# Designing a minibinder for an Alternaria BTB domain-containing protein

Target, the BTB domain-containing protein from Alternaria: MVKAKITQVNKSGTMSFESTSAVTIRVGEAPNTKDFIAHEAFLTSRSEFFRRAMNGNWKEAETCIINLPDDTAEAFACYINHVYTGQLPTTSKTTSELKKLTVEEFEHHVNDQYRIIFDVFVLSEKLQDVTTKNAMMEAALATAGLVAIDGLWRVPTCHVVNAVYNGTPAGSPARRLVTDLWTAVPIESIFSCIRRFHQGFVEDLGKSLQNNRKPAENIPVRKGVAAYQEEIKEG

Starting binder: KKRRRSTSLRVVIDSKGLTEEEIREAKREAVDEFMDMVRDDLDDDDWEWHFSAEKRDEEKGTVSMALSRSKEEDED

In silico complex, binder last:
């Protein structure tokens, strides 16, 4: 007959299960804010922003609230879901469902996907969360791979491109991606909407398009002064 | 309830026998046609503008591109 033994260990070496690690994240501007409650450790394991906020202001404020007034609840909901689950709920229709969309429905769907993906990327830039930023680049590439029934894929709209440029530093991979996508758009289409873009994007796109540029043969001196003058009417 | 308005132009250029310059001119004419269709709304920032990449199909001898704009409005 075998008897079980009780094993005692030093209580100073035990793991703490205290519930003091919860934090409130308040997203948006008053009066339309939304509150999210999250475990501190899930945020601080990946985000330097949250690590700093919880080490300094958290202890002094006693409110246990971190404000993100310039971000959307939709983007933060996607972010926190990804932090907890590793998944990204940006919604993806099946190949069968995509084939049933009209071109108009497809464009709306793809634009909504680009918008939320890059909003989460910009949020993750602020939060210094490289893991999430890299996941958003993968999702953006997958979105760019979607093709409508007309056989054509779509690029992010100007509003999405501008949100990227307003929310990222020079050198960001999101800037490179949106620039590379737009480089595939006919130059004639680009020029029809050029005034709608952030200036930094226009500069990056110009550099990307410079391939195969040739020196002009008919320089202004060779064209002559008459090319640059107005007619003087005799009256 | 809200509904979505849109204006679209899908362009397929028969590029067989055309030079690159002729293809560029055809693309420019297509964009000019689209801009004329939407002329009265050009300064309305509520419209979203959608563009496709250019697609060239050497077997069919075609160059394809799409331009559209859309806007969500409240029903009256």
């Amino acid at each position: 007959m075998v008897k079980a033994k009780i094993t005692q260990v030093n209580k100073s070496g035990t793991m703490s299960f205290e519930s003091t690690s919860a934090v409130t994240i308040r997203v948006g501007e008053a009066p339309n804010t939304k509150d999210f409650i999250a475990h501190e450790a899930f945020l601080t394991s990946r985000s330097e922003f949250f690590r700093r906020a919880m080490n300094g202001n958290w202890k002094e404020a006693e409110t246990c609230i971190i404000n993100l007034p310039d971000d959307t609840a939709e983007a933060f909901a996607c972010y926190i879901n990804h932090v907890y689950t590793g998944q990204l709920p940006t919604t993806s229709k099946t190949t069968s469902e995509l084939k049933k969309l009209t071109v108009e429905e497809f464009e709306h769907h793809v634009n909504d996907q680009y918008r939320i993906i890059f909003d989460v990327f910009v949020l993750s830039e602020k939060l210094q969360d490289v893991t999430t930023k890299n996941a958003m680049m993968e999702a953006a590439l997958a979105t760019a791979g979607l093709v409508a029934i007309d056989g054509l894929w779509r690029v992010p709209t100007c509003h999405v491109v501008n949100a990227v440029y307003n929310g990222t530093p020079a050198g960001s991979p999101a800037r490179r991606l949106v620039t590379d996508l737009w480089t595939a758009v006919p130059i004639e289409s680009i020029f029809s909407c050029i005034r709608r873009f952030h200036q930094g994007f226009v500069e990056d796109l110009g550099k990307s398009l410079q391939n195969n540029r040739k020196p002009a043969e008919n320089i202004p001196v060779r064209k002559g002064v008459a090319a640059y003058q107005e007619e003087i009417k005799e009256g | 309830k809200k509904r979505r308005r849109s204006t679209s132009l899908r362009v397929v250029i028969d590029s067989k026998g055309l030079t690159e310059e002729e293809i560029r001119e055809a693309k420019r004419e297509a964009v000019d046609e689209f801009m004329d269709m939407v002329r009265d709304d050009l300064d309305d920032d509520d419209w979203e503008w959608h563009f496709s990449a250019e697609k060239r199909d050497e077997e069919k001898g075609t160059v394809s591109m799409a331009l559209s704009r859309s806007k969500e409005e409240d029903e009256d």

All structures and effects on binding here come from computation, not experiment.

## Round 1: Trp49Gln, Glu54Val, Lys55Met

Q: What happens when all three change together?

A: The design comes out far behind in the prediction. Originally, binder Trp49 rests against target Arg196, Glu54 pairs backbones with target Ala184, and Lys55 hydrogen-bonds to target Gly151. The variant cannot be placed reliably, so no single cause emerges.

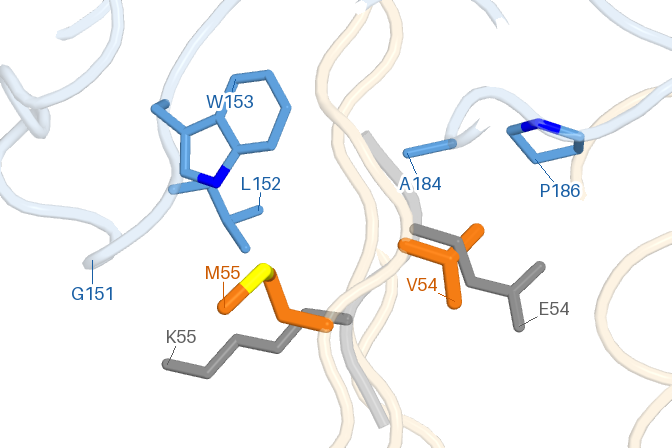
Glu54Val and Lys55Met (old side chains gray, new orange) with target Gly151, Leu152, Ala184 and Pro186 (blue). Throughout, dashed lines are the polar contacts of just the one model drawn; the text counts only contacts that most of the models share.

## Round 2: Arg24Lys

Q: Does the type of positive side chain matter here?

A: The swap is predicted to be neutral and is not kept. Either residue on the binder's first helix only grazes target Glu188.

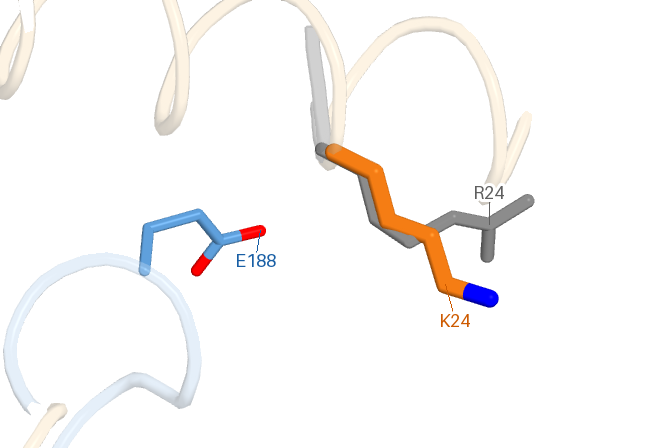
Arg24Lys with target Glu188.

## Round 3: Glu54Asp

Q: What does shortening this loop acid do?

A: The predicted effect is strongly negative. Asp54 still touches target Pro186 but loses the backbone hydrogen bond to Ala184. Binder Ala53 also loses its backbone bond to target Trp153, and Lys27 its salt bridge to target Glu188, suggesting a disturbance beyond one residue.

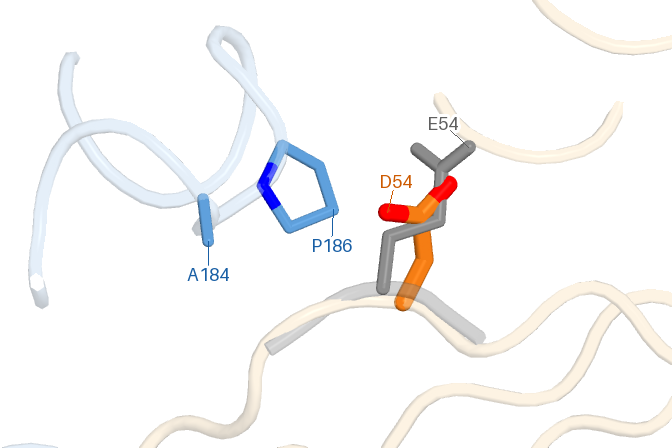
Glu54Asp with target Ala184 and Pro186.

## Round 4: Asp43Glu, Glu48Ala, Ala66Lys

Q: How does this rearrangement of charges fare?

A: The calculation heavily disfavors it. Alanine cannot make Glu48's side-chain hydrogen bond to target Asn111, and Lys66 adds positive charge where alanine lay near target Arg154. Either might hurt, but the modelled complex is too uncertain to tell.

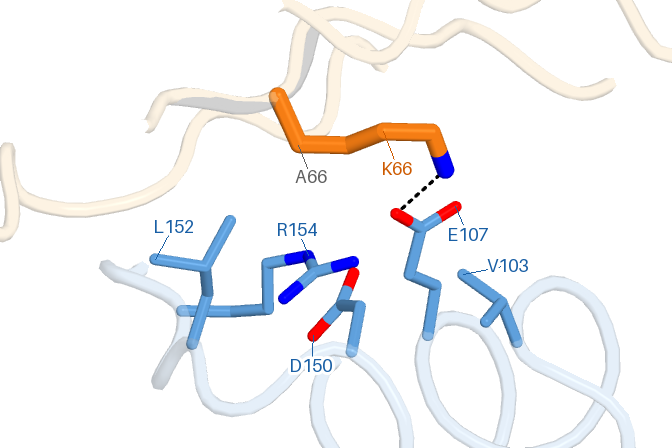
Ala66Lys with target Asp150, Leu152 and Arg154.

## Round 5: Asp45Glu, Lys55Arg, Ser68Asp

Q: What follows from two longer side chains and an added acid?

A: A weaker binder is expected. Glu45 gains a backbone hydrogen bond to target His159, and Arg55 preserves lysine's contacts. Asp68 forms a salt bridge with target Arg154, but replaces serine's hydrogen bond to Glu107 with a like-charge encounter, a plausible cost.

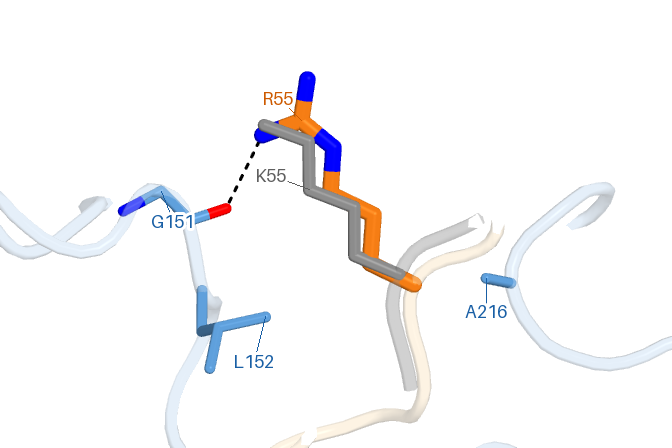
Lys55Arg with target Gly151 and Leu152.

## Round 6: Phe51Asp

Q: Can an acid replace this aromatic ring?

A: The substitution is predicted to be highly deleterious. Phe51, on the binder's second strand, nestles against target Trp182, Ser189 and Cys193 and pairs backbones with Val155. Aspartate retains only glancing contacts, probably because a small, charged group suits this largely nonpolar pocket poorly.

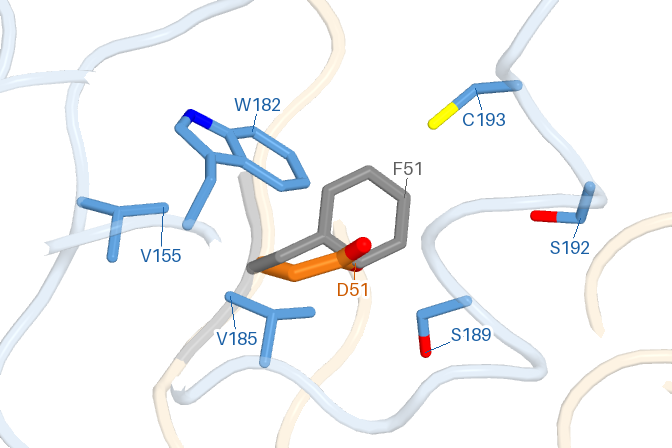
Phe51Asp with target Val155, Trp182, Ser189 and Cys193.

## Round 7: Trp47Thr

Q: Does this loop need its tryptophan?

A: The prediction is essentially unchanged, and threonine is not adopted. Trp47 only brushes target His159, so there seems little to lose.

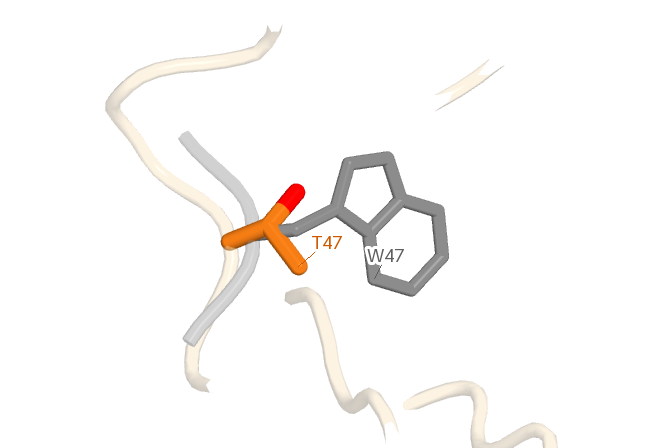
Trp47Thr on the binder.

## Round 8: Arg10Pro, Glu48Arg, Lys55Asp

Q: What do a proline and two charge reversals bring?

A: The variant comes out behind in the prediction. Pro10 and Asp55 lose hydrogen bonds to the backbone of target Asp150 and Gly151, respectively, while Arg48 trades target Asn111 for His159. A looser hold on that Asp150 loop may be responsible.

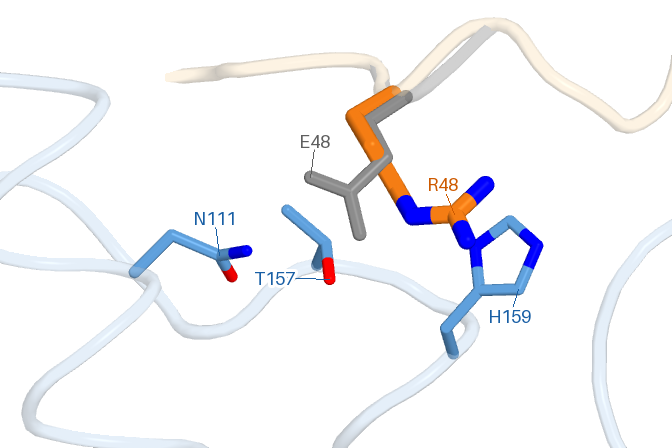
Glu48Arg with target Asn111, Thr157 and His159.

## Round 9: Trp49Asp, Ser52Tyr, Ser64Tyr

Q: How does redistributing aromatic bulk play out?

A: The predicted effect is sharply negative, with no dependable binding arrangement. Both serines sat against target Leu152, where tyrosines may be crowded, and Trp49's ring no longer covers target Arg196. These possibilities cannot be separated.

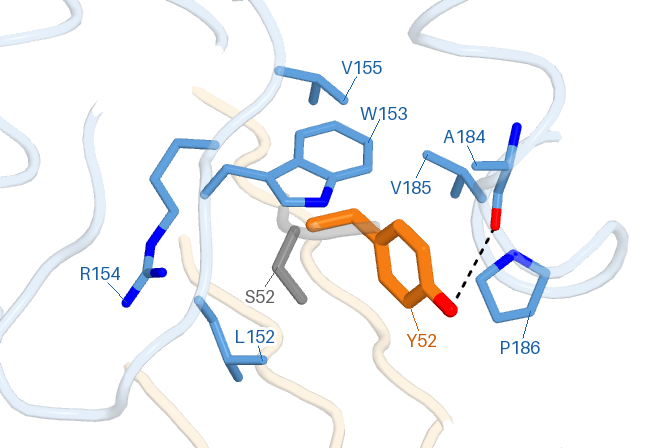
Ser52Tyr with target Leu152, Trp153 and Arg154.

## Round 10: Glu54Pro

Q: What does a rigid residue do in this loop?

A: The calculation disfavors it. Like aspartate, proline stays against target Pro186 while the Ala184 backbone bond and Lys27's salt bridge disappear. Binder Asp45 gains a salt bridge to target Arg196, apparently without compensating.

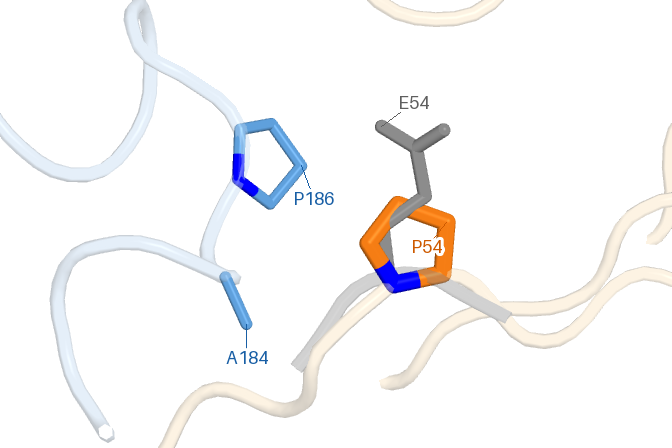
Glu54Pro with target Ala184 and Pro186.

## Round 11: Met65Phe

Q: How does a ring compare with methionine on the fourth strand?

A: Phenylalanine comes out ahead in the prediction, giving a new best design so far. Both residues lie against target Pro186. Aromatic faces often stack well on proline, which may explain the gain despite binder Arg4 losing its hydrogen bond to target His108.

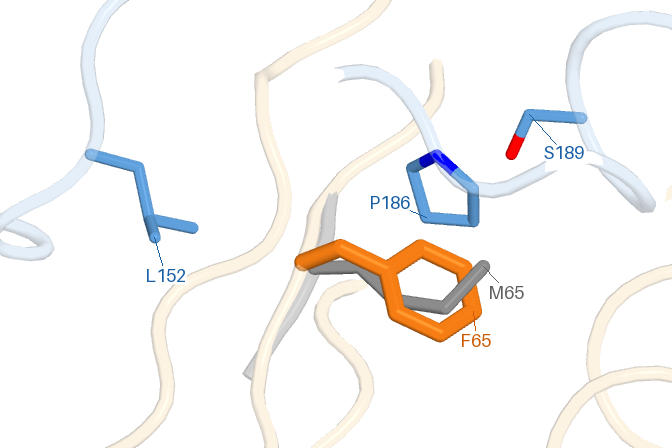
Met65Phe with target Leu152, Pro186 and Ser189.

## Round 12: Glu54Phe

Q: What about another ring beside target Pro186?

A: This is expected to be a much weaker binder than the best design so far. Phe54 keeps both the Ala184 backbone bond and the Pro186 contact, so the contacts leave the drop unexplained.

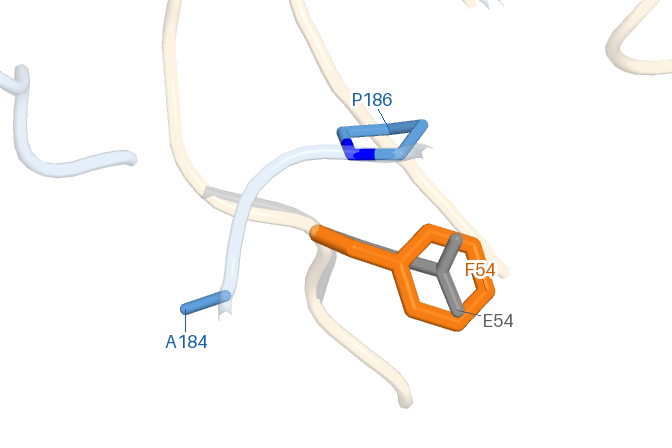
Glu54Phe with target Ala184 and Pro186.

## Round 13: Lys27Met, Asp43Arg, Ser68Asp

Q: How do these three charge changes combine?

A: They are predicted to be very deleterious. Met27 touches target Pro186 but gives up the Glu188 salt bridge, which binder Arg24 picks up. Arg43 makes no lasting contact, and Asp68 again sits beside negative target Glu107. Positions 27 and 68 are suspects, though neither is isolated.

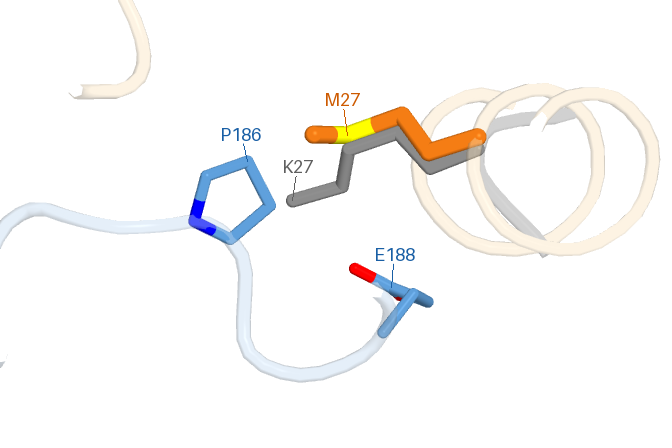
Lys27Met with target Pro186 and Glu188.

## Round 14: Arg10Glu, Lys55Arg, Phe65Met

Q: What happens when methionine returns alongside two other substitutions?

A: The design falls far behind in the prediction. Glu10 loses arginine's hydrogen bond to target Asp150 and brings like charges together, while Arg55 still touches target Leu152. Repulsion and the loss of the Phe65 ring probably both contribute.

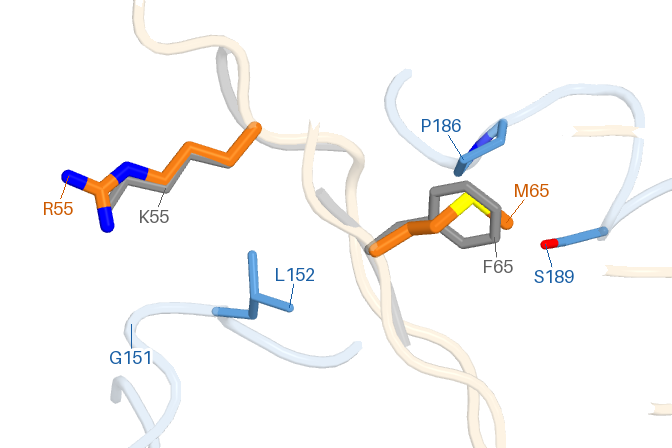
Lys55Arg and Phe65Met with target Leu152, Pro186 and Ser189.

## Round 15: Trp47Tyr, His50Phe, Phe51His

Q: What does reshuffling three rings do?

A: The calculation favors the combination, which becomes the best design so far. Phe50 keeps target Glu107 and exchanges Asn111 for His108 and Thr157. His51 preserves the Val155 backbone pairing and the Trp182 and Cys193 contacts, adding a hydrogen bond to target Ser189. Tyr47 stays clear of the target. Positions 50 and 51 are the likelier contributors, but neither substitution is tested alone.

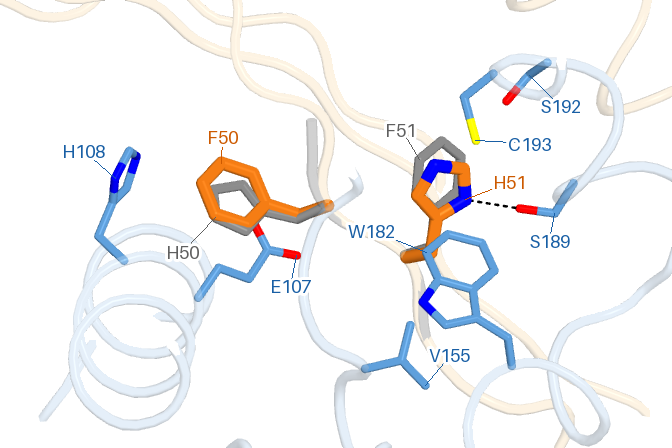
His50Phe and Phe51His with target Glu107, His108, Trp182 and Ser189.

## Round 16: Leu67Ile

Q: Does moving a side-chain branch matter?

A: The predicted effect is neutral, so leucine stays. Ile67 sits more snugly against target Ser189, and binder Trp49 reaches target Ser192, without an evident benefit.

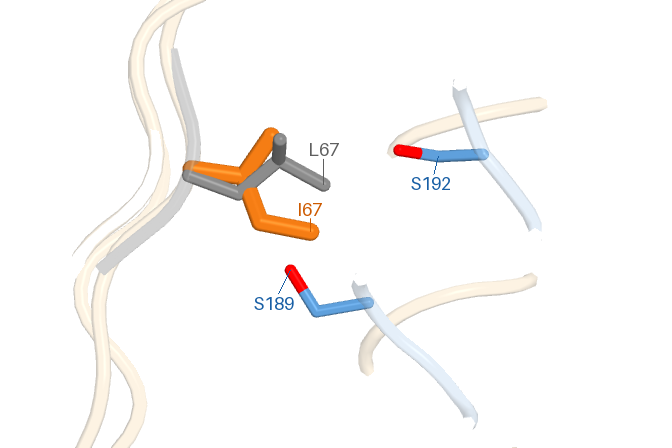
Leu67Ile with target Ser189 and Ser192.

## The final design

The overall best, from round 15, carries Trp47Tyr, His50Phe, Phe51His and Met65Phe. It has a confidently modelled interface and comes out far ahead of the start in the prediction.

Final binder: KKRRRSTSLRVVIDSKGLTEEEIREAKREAVDEFMDMVRDDLDDDDYEWFHSAEKRDEEKGTVSFALSRSKEEDED

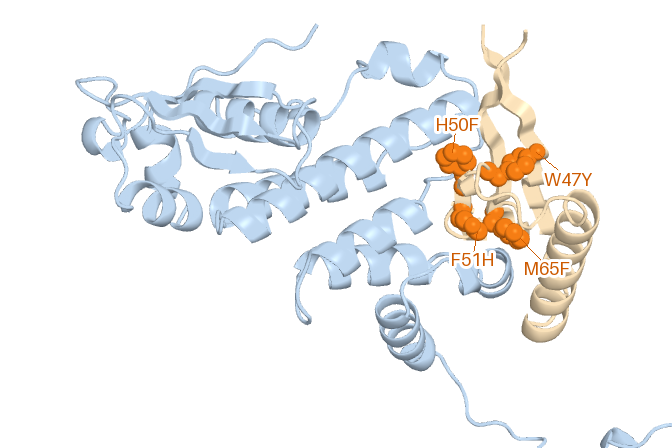
The final complex, with the target pale blue, the binder pale orange and substituted side chains as orange spheres.

## What this target wants

The predictions favor a second strand and adjoining loop that pair backbones with the target: binder positions 51, 53 and 54 with target Val155, Trp153 and Ala184. Position 51 suits a ring, phenylalanine or histidine, against target Trp182. Phenylalanine is favored at 65, against target Pro186, and features at 50 in the best combination. Glutamate beats every alternative tried at 54.

With less certainty, since these change only in groups, the predictions favor keeping Arg10 by target Asp150, Lys27 by Glu188, Trp49 on Arg196 and small residues at 52 and 64 beside Leu152. Positions 24, 47 and 67 tolerate the replacements tried.

The calculations argue against aspartate at 51, and probably against acids at 10 and 68, where they face the target's own negative charges.